A lone tyrosine among the glutamates of a β-sheet marked the site on the target, a lipoprotein from Dyadobacter.

Target sequence: MKSKNMFPIALQLTLILLTSCSNNDNLNVRVKDSDTQYTFTAQYDRGKTIAVQQYVNAMLQPNRIFADHNEQVEKDIKLTDGAAFYLESSPGDLTIEFEKQKNSKAAYSKIRKLCQGIKEVVAGK

The 63-residue minibinder met it with two helices and a short final strand.

Starting binder: SSPEDIIKAIIRRIIRLIRRIYIRVRQNGNGNRERQRILRILMAIIDALEYLLDPDEKFYYYV

Predicted structure:
Amino acid sequence: MKSKNMFPIALQLTLILLTSCSNNDNLNVRVKDSDTQYTFTAQYDRGKTIAVQQYVNAMLQPNRIFADHNEQVEKDIKLTDGAAFYLESSPGDLTIEFEKQKNSKAAYSKIRKLCQGIKEVVAGK
Amino acid sequence: SSPEDIIKAIIRRIIRLIRRIYIRVRQNGNGNRERQRILRILMAIIDALEYLLDPDEKFYYYV
Repeated sequence: MKSKNMFPIALQLTLILLTSCSNNDNLNVRVKDSDTQYTFTAQYDRGKTIAVQQYVNAMLQPNRIFADHNEQVEKDIKLTDGAAFYLESSPGDLTIEFEKQKNSKAAYSKIRKLCQGIKEVVAGK
Repeated sequence: SSPEDIIKAIIRRIIRLIRRIYIRVRQNGNGNRERQRILRILMAIIDALEYLLDPDEKFYYYV
């Protein structure tokens, strides 16, 4: 366990906790975009679930990601163009974990665009 | 594979487990103040674990 600045790390975690006290519990969209990973996490009103699923299926044609309503998914997806990611979703929740070193830059651009569109769907735009 | 890669894989699996718990808690209640407190704690734990995986990452919060 080696850290140059353990106090700043603890302070950073505390500030994250304080900002997480937001009153917007029905909608939460989070993105982690590092050199190796892109992770998109969204919690949204369950009434938006079908719209999100339809959007994902439309954007990823010919791949059909969601087959039916109320589906719970937690699996590794490989698209016909070779893009690969982990998908976890249930009504009102969606997470995509994308590993940049296992994918092309074109796949990254596609997945980032997909997730940006999901954000717009859940925000009502 | 290195011990670091194995540790990171374990941390990733823990993150997925905690996220699943978060979703179950979120789906089982609305407006409960104690439940909201639990949700915030679970998300903070996820954020801390994500930081351990990649300390140089950038977090973006969207509402």

Every structure and outcome here was predicted, not measured. Each variant was made from the best design so far, called the reference, and compared with it.

The first variant was Arg16Lys/Gln27Pro, in the binder's first helix. Arg16 had rested on target Tyr86 and paired with Glu97, while Gln27 hydrogen-bonded to target Ser90, Asp93 and the Pro91 backbone. When these edits were introduced, the prediction was far looser binding. No reliable pose emerged. Proline may have disturbed the helix, or lysine may have replaced arginine's broad, flat tip poorly.

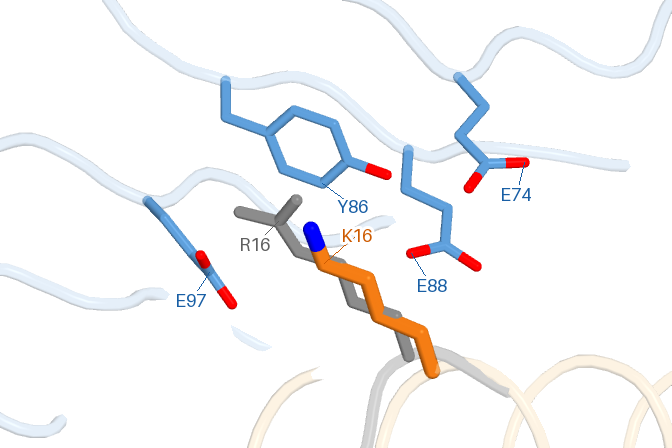
Arg16Lys (old side chain gray, new orange) beside target Tyr86, Glu88 and Glu97 (blue). Dashes in these pictures mark polar contacts in a single prediction; the discussion ignores those that don't recur across predictions.

Tyr22Met/Arg40Glu/Val63Gln altered residues lying against target Gln43, Ser20 and, marginally, Leu27, respectively. With these edits introduced, predicted affinity held about steady. The pose shifted and none of the new side chains kept a lasting contact, suggesting that the old contacts contributed little.

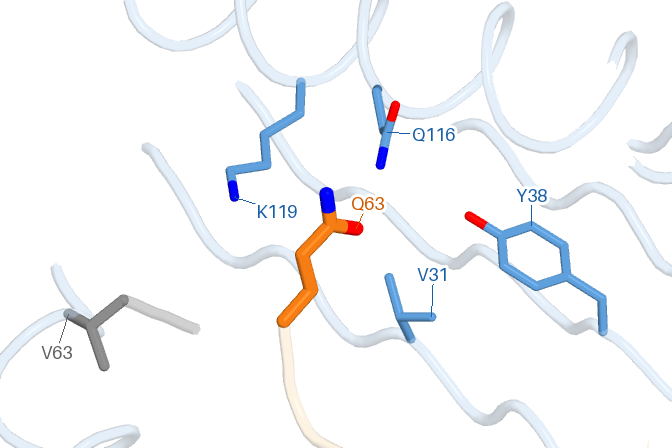
Val63Gln, with the old binder superimposed on the new pose, shown with target Val31, Gln116 and Lys119.

In Arg12Gln/Glu50Arg, the original arginine had bonded to target Gln37 and Glu97, and the glutamate had lain against target Lys32. The predicted effect on binding was unfavorable. The binder could not be placed with confidence. Plausibly it lost one attraction and gained a repulsion from Lys32.

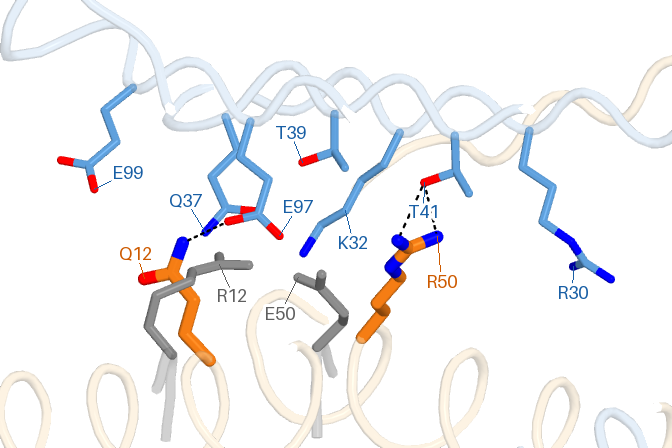
Arg12Gln and Glu50Arg with target Lys32, Gln37 and Glu97.

Next came Arg19Met/Ala44Gln/Tyr62Glu. Binder Arg19 had bridged target Glu88 and Glu97, Ala44 had no regular partner, and Tyr62 had covered target Val29, Val31 and Lys119. This variant was predicted to bind far less strongly than the reference. It gave no dependable pose. Lost salt bridges or a charge placed against valines could each have been responsible.

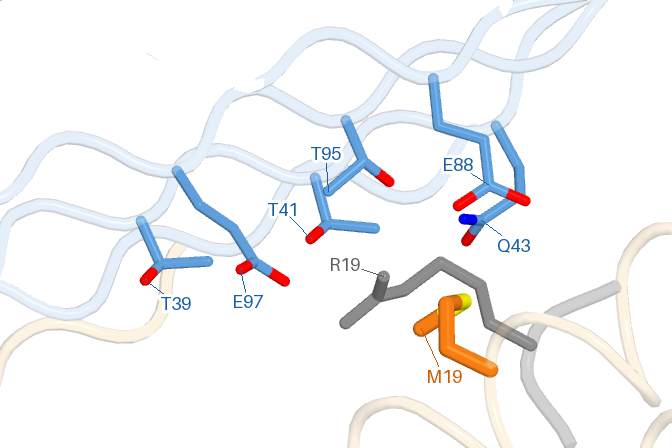
Arg19Met with target Glu88, Thr95 and Glu97.

Tyr22His/Arg26Gln changed two neighbors of target Gln43. Arg26 had also bonded to target Asp93 and the backbone of Tyr44 and Gly92. Benchmarked against the reference, the variant ranked about equally for predicted binding. His22 hydrogen-bonded to Gln43 and Gln26 still leaned on it, so the arginine's other bonds appeared dispensable.

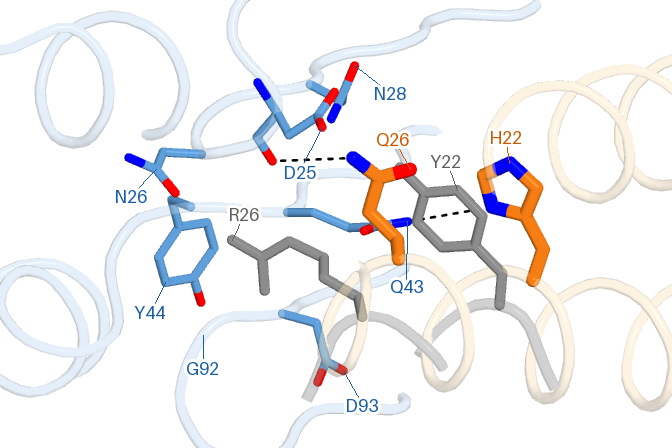
Tyr22His and Arg26Gln around target Gln43, Tyr44 and Asp93.

Glu50Asp/Tyr61Gln shortened the acid beside target Lys32 and replaced a tyrosine bonded to target Arg30. The change was neutral for modelled binding. Both new residues kept those neighbors, and Gln61 added a hydrogen bond to target Asn28. Elsewhere binder Arg12 lost target Glu97, so gains and losses may have cancelled.

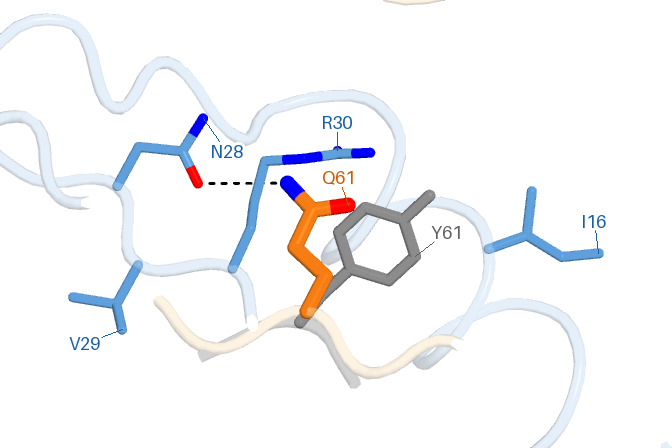
Tyr61Gln beside target Asn28 and Arg30.

Tyr22Arg/Val63Gln replaced the ring on target Gln43 and the valine grazing target Leu27. Introducing the pair left predicted binding steady. Arg22 hydrogen-bonded to Gln43, but binder Gln27 lost its bond to target Ser90, perhaps an even trade.

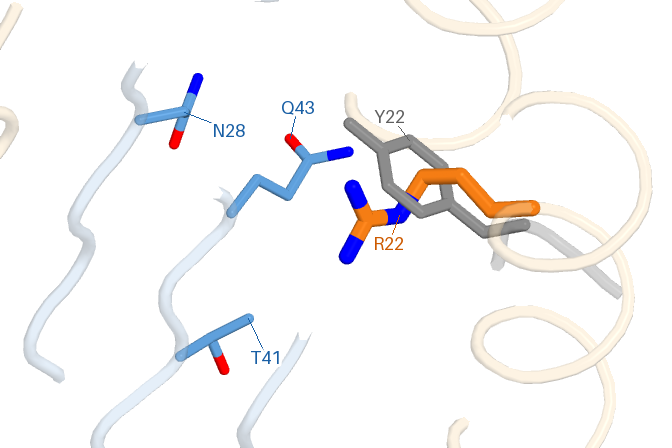
Tyr22Arg near target Thr41 and Gln43.

Arg16Val/Gln27Thr changed the arginine on target Tyr86 and Glu97 and the glutamine bonded to target Ser90 and Asp93. With both introduced, predicted affinity fell sharply. No trustworthy pose remained. As with Arg16Lys/Gln27Pro, shorter side chains probably could not reproduce the original contacts, though neither position was tested alone.

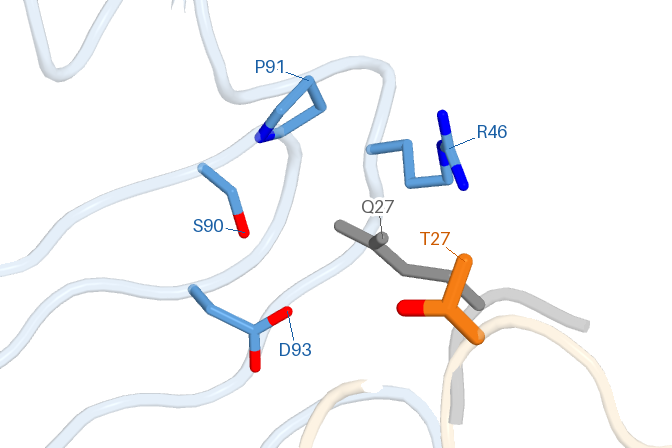
Gln27Thr with target Ser90, Pro91 and Asp93.

In Lys8Arg/Glu50Asp/Leu53Ala, the old lysine had no steady partner, while Glu50 lay against target Lys32 and Leu53 brushed it. The predicted effect was favorable, and this variant replaced the starting design as the reference. Asp50 formed a salt bridge with Lys32, which binder Glu57 gave up. Arg8 grazed target Thr36, and binder Arg12 switched from target Glu97 to Glu99. This rearranged pairing may have helped, but Glu50Asp had also appeared in a neutral variant and could not take sole credit.

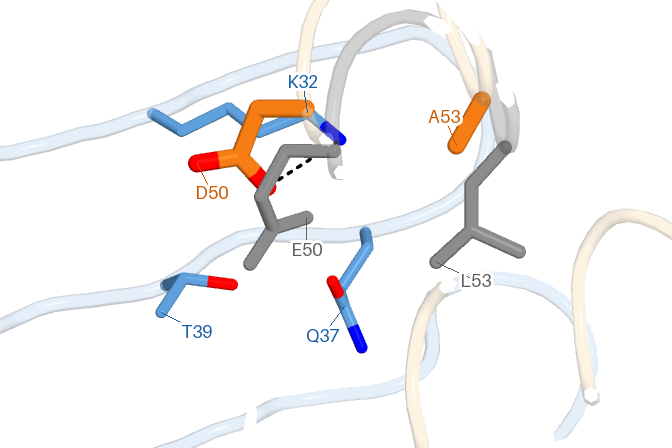
Glu50Asp and Leu53Ala near target Lys32 and Gln37.

Tyr61Leu/Tyr62Arg edited the binder's strand, where in this reference Tyr61 touched target Val31 and Tyr62 bonded to target Arg30. The variant was predicted to bind less strongly. Leu61 made only glancing contacts, and Arg62 sat near the like charge of Arg30. Together with the Tyr62Glu variant, this suggested that position 62 suited a ring better than either charge.

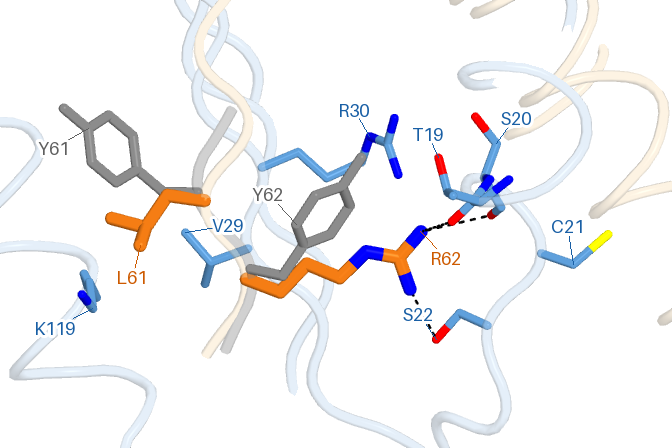
Tyr61Leu and Tyr62Arg with target Val29, Arg30 and Lys119.

Ile23Val/Glu57Ala trimmed an isoleucine resting on target Asp93 and a loop glutamate close to target Asp35. Against the reference, it ranked far higher for predicted binding and was carried forward. Val23 kept the same contact, Ala57 settled against target Lys32 and Ser34, and binder Asp50 gained a salt bridge to target Arg30. Relief of repulsion between the two acids was the likeliest reason, although the edits were not separated.

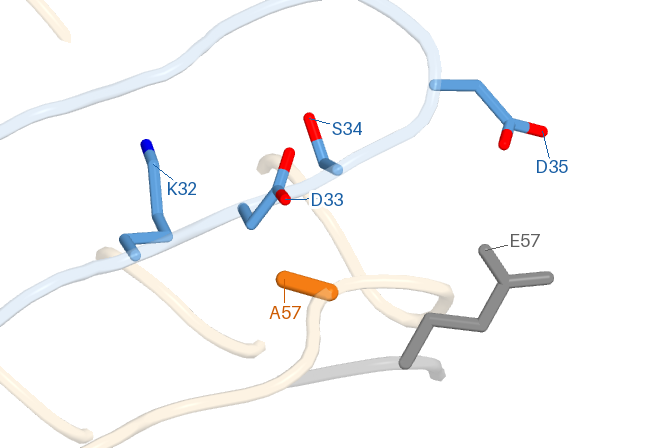
Glu57Ala beside target Lys32, Ser34 and Asp35.

Arg35Met/Ala48Thr, in the second helix, replaced an arginine paired with target Asp25 and an alanine just reaching target Leu11. The change was neutral for predicted binding. Neither new residue held a contact, implying that the salt bridge was worth little, as is common where water competes for charges.

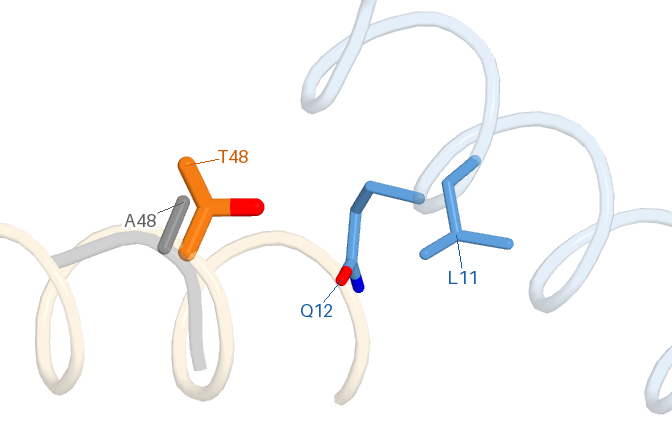
Ala48Thr with target Leu11 and Gln12.

Arg12Met/Arg16Leu/Tyr61Val followed. Arg12 had bonded to target Thr36, Gln37 and Glu99, Arg16 had engaged target Tyr86 and Glu97, and Tyr61 had lain on target Arg30. Introducing these edits gave far looser predicted binding. Val61 found contacts with target Ile16, Thr19 and Arg30, but Met12 and Leu16 scarcely reached the target, and binder Arg19 lost its bridge to target Glu88. Nonpolar side chains probably left the acidic patch short of partners.

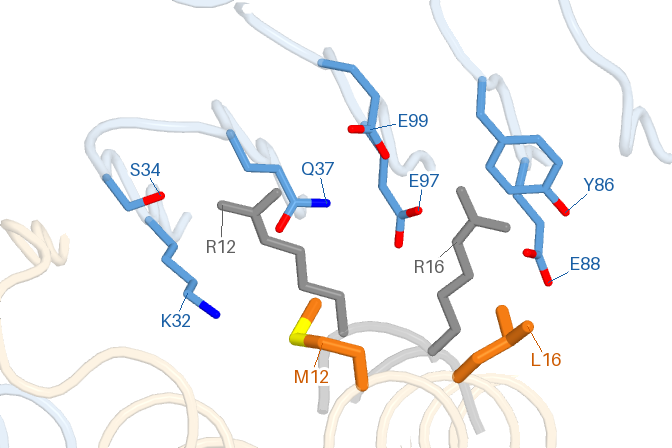
Arg12Met and Arg16Leu with target Gln37, Tyr86, Glu97 and Glu99.

In Leu52Ile/Tyr61Gln/Val63Gln, the leucine had no lasting contact, the tyrosine lay on target Arg30, and the valine skimmed target Asn24 and Leu27. With all three introduced, computed affinity held steady. Gln61 again reached target Asn28 while staying on Arg30, possibly offsetting salt bridges lost by binder Arg35 and Asp50.

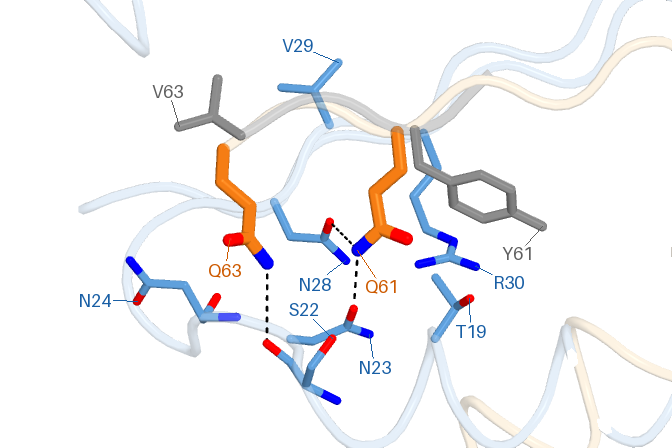
Tyr61Gln and Val63Gln with target Ser22, Asn28 and Arg30.

Arg35Tyr/Gln36Ser replaced two residues bonded to target Asp25. There was no appreciable predicted effect. Tyr35 found no stable partner and Ser36 only grazed the aspartate, again suggesting that these bonds were optional.

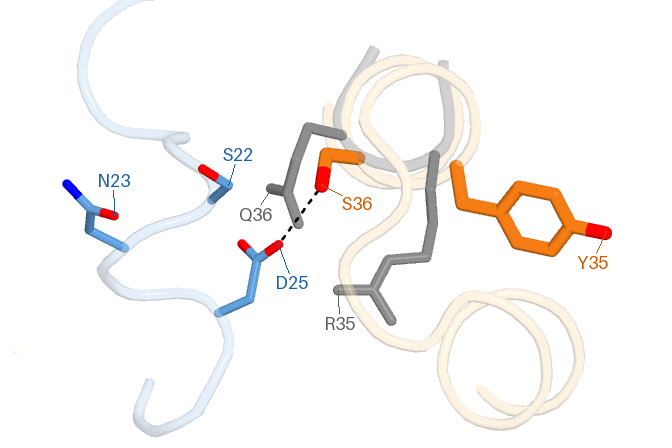
Arg35Tyr and Gln36Ser near target Asn23 and Asp25.

Ala57Val/Phe59Ile changed the alanine against target Lys32 and Ser34 and a ring spanning target Arg30 and Lys32. This variant was expected to bind less strongly than the reference. Val57 kept its neighbors, but Ile59 missed Arg30, and binder Asp50 and Asp54 lost salt bridges to target Arg30 and Lys32, respectively. Branching close to the backbone may have fitted poorly around those long side chains.

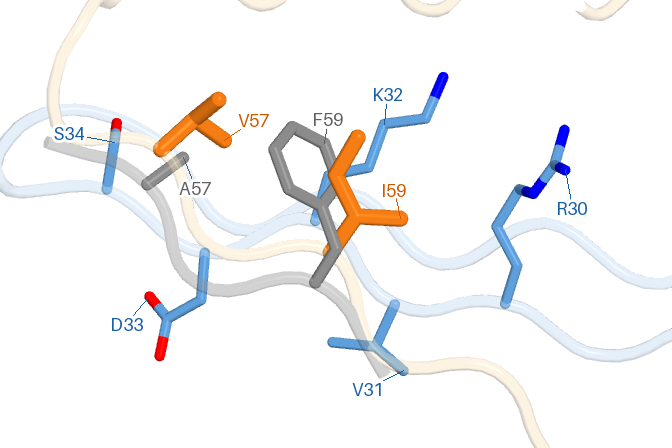
Ala57Val and Phe59Ile beside target Arg30, Lys32 and Ser34.

Phe59Met/Val63Gln replaced the same ring and the terminal valine near target Asn24 and Leu27. The change helped predicted binding and was kept. Met59 retained both Arg30 and Lys32, and Gln63 hydrogen-bonded to target Ser22. Since Val63Gln had previously appeared only in neutral variants, flexible methionine was a plausible contributor, but the new hydrogen bond could also have mattered.

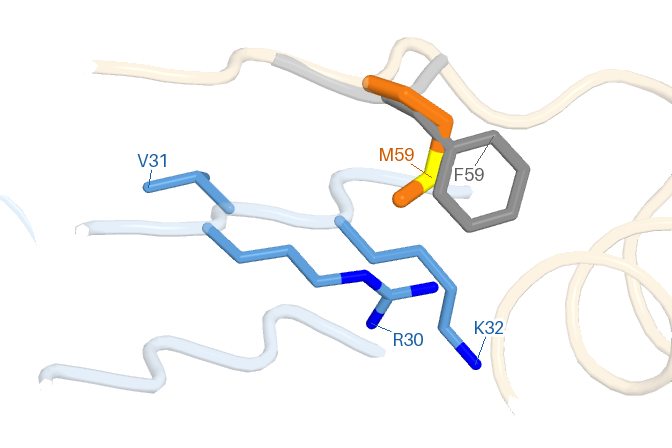
Phe59Met with target Arg30, Val31 and Lys32.

That variant was the best overall, carrying Lys8Arg/Ile23Val/Glu50Asp/Leu53Ala/Glu57Ala/Phe59Met/Val63Gln. Its interface was confidently modelled, and its predicted binding was far better than at the start.

Final binder: SSPEDIIRAIIRRIIRLIRRIYVRVRQNGNGNRERQRILRILMAIIDALDYLADPDAKMYYYQ

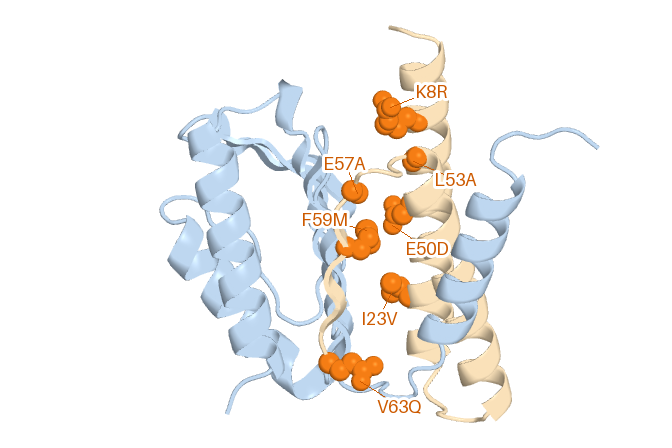
The final complex, with the target pale blue, the binder pale orange and the changed side chains as orange spheres.

The predictions favored a binder that matched two oppositely charged patches. Arginines at binder positions 12, 16, 19 and 20 faced target Glu74, Glu88, Glu97 and Glu99 around Tyr86, with binder Gln27 bonding nearby. Aspartates at binder positions 47, 50 and 54 answered target Arg30 and Lys32, supported by a small, uncharged residue at 57 and a long, unbranched one at 59. The binder's strand paired with the target's backbone, laying Tyr60 and Tyr62 on target Val31 and Val29.

Binder positions 22, 26, 35, 36 and 40 tolerated change, and 61 accepted glutamine. Although edits were always tested in groups, the predictions argued against replacing Arg12, Arg16, Arg19 or Gln27, and against a positive charge at 50, an acid at 57, either charge at 62, or β-branched residues at 57 and 59 together.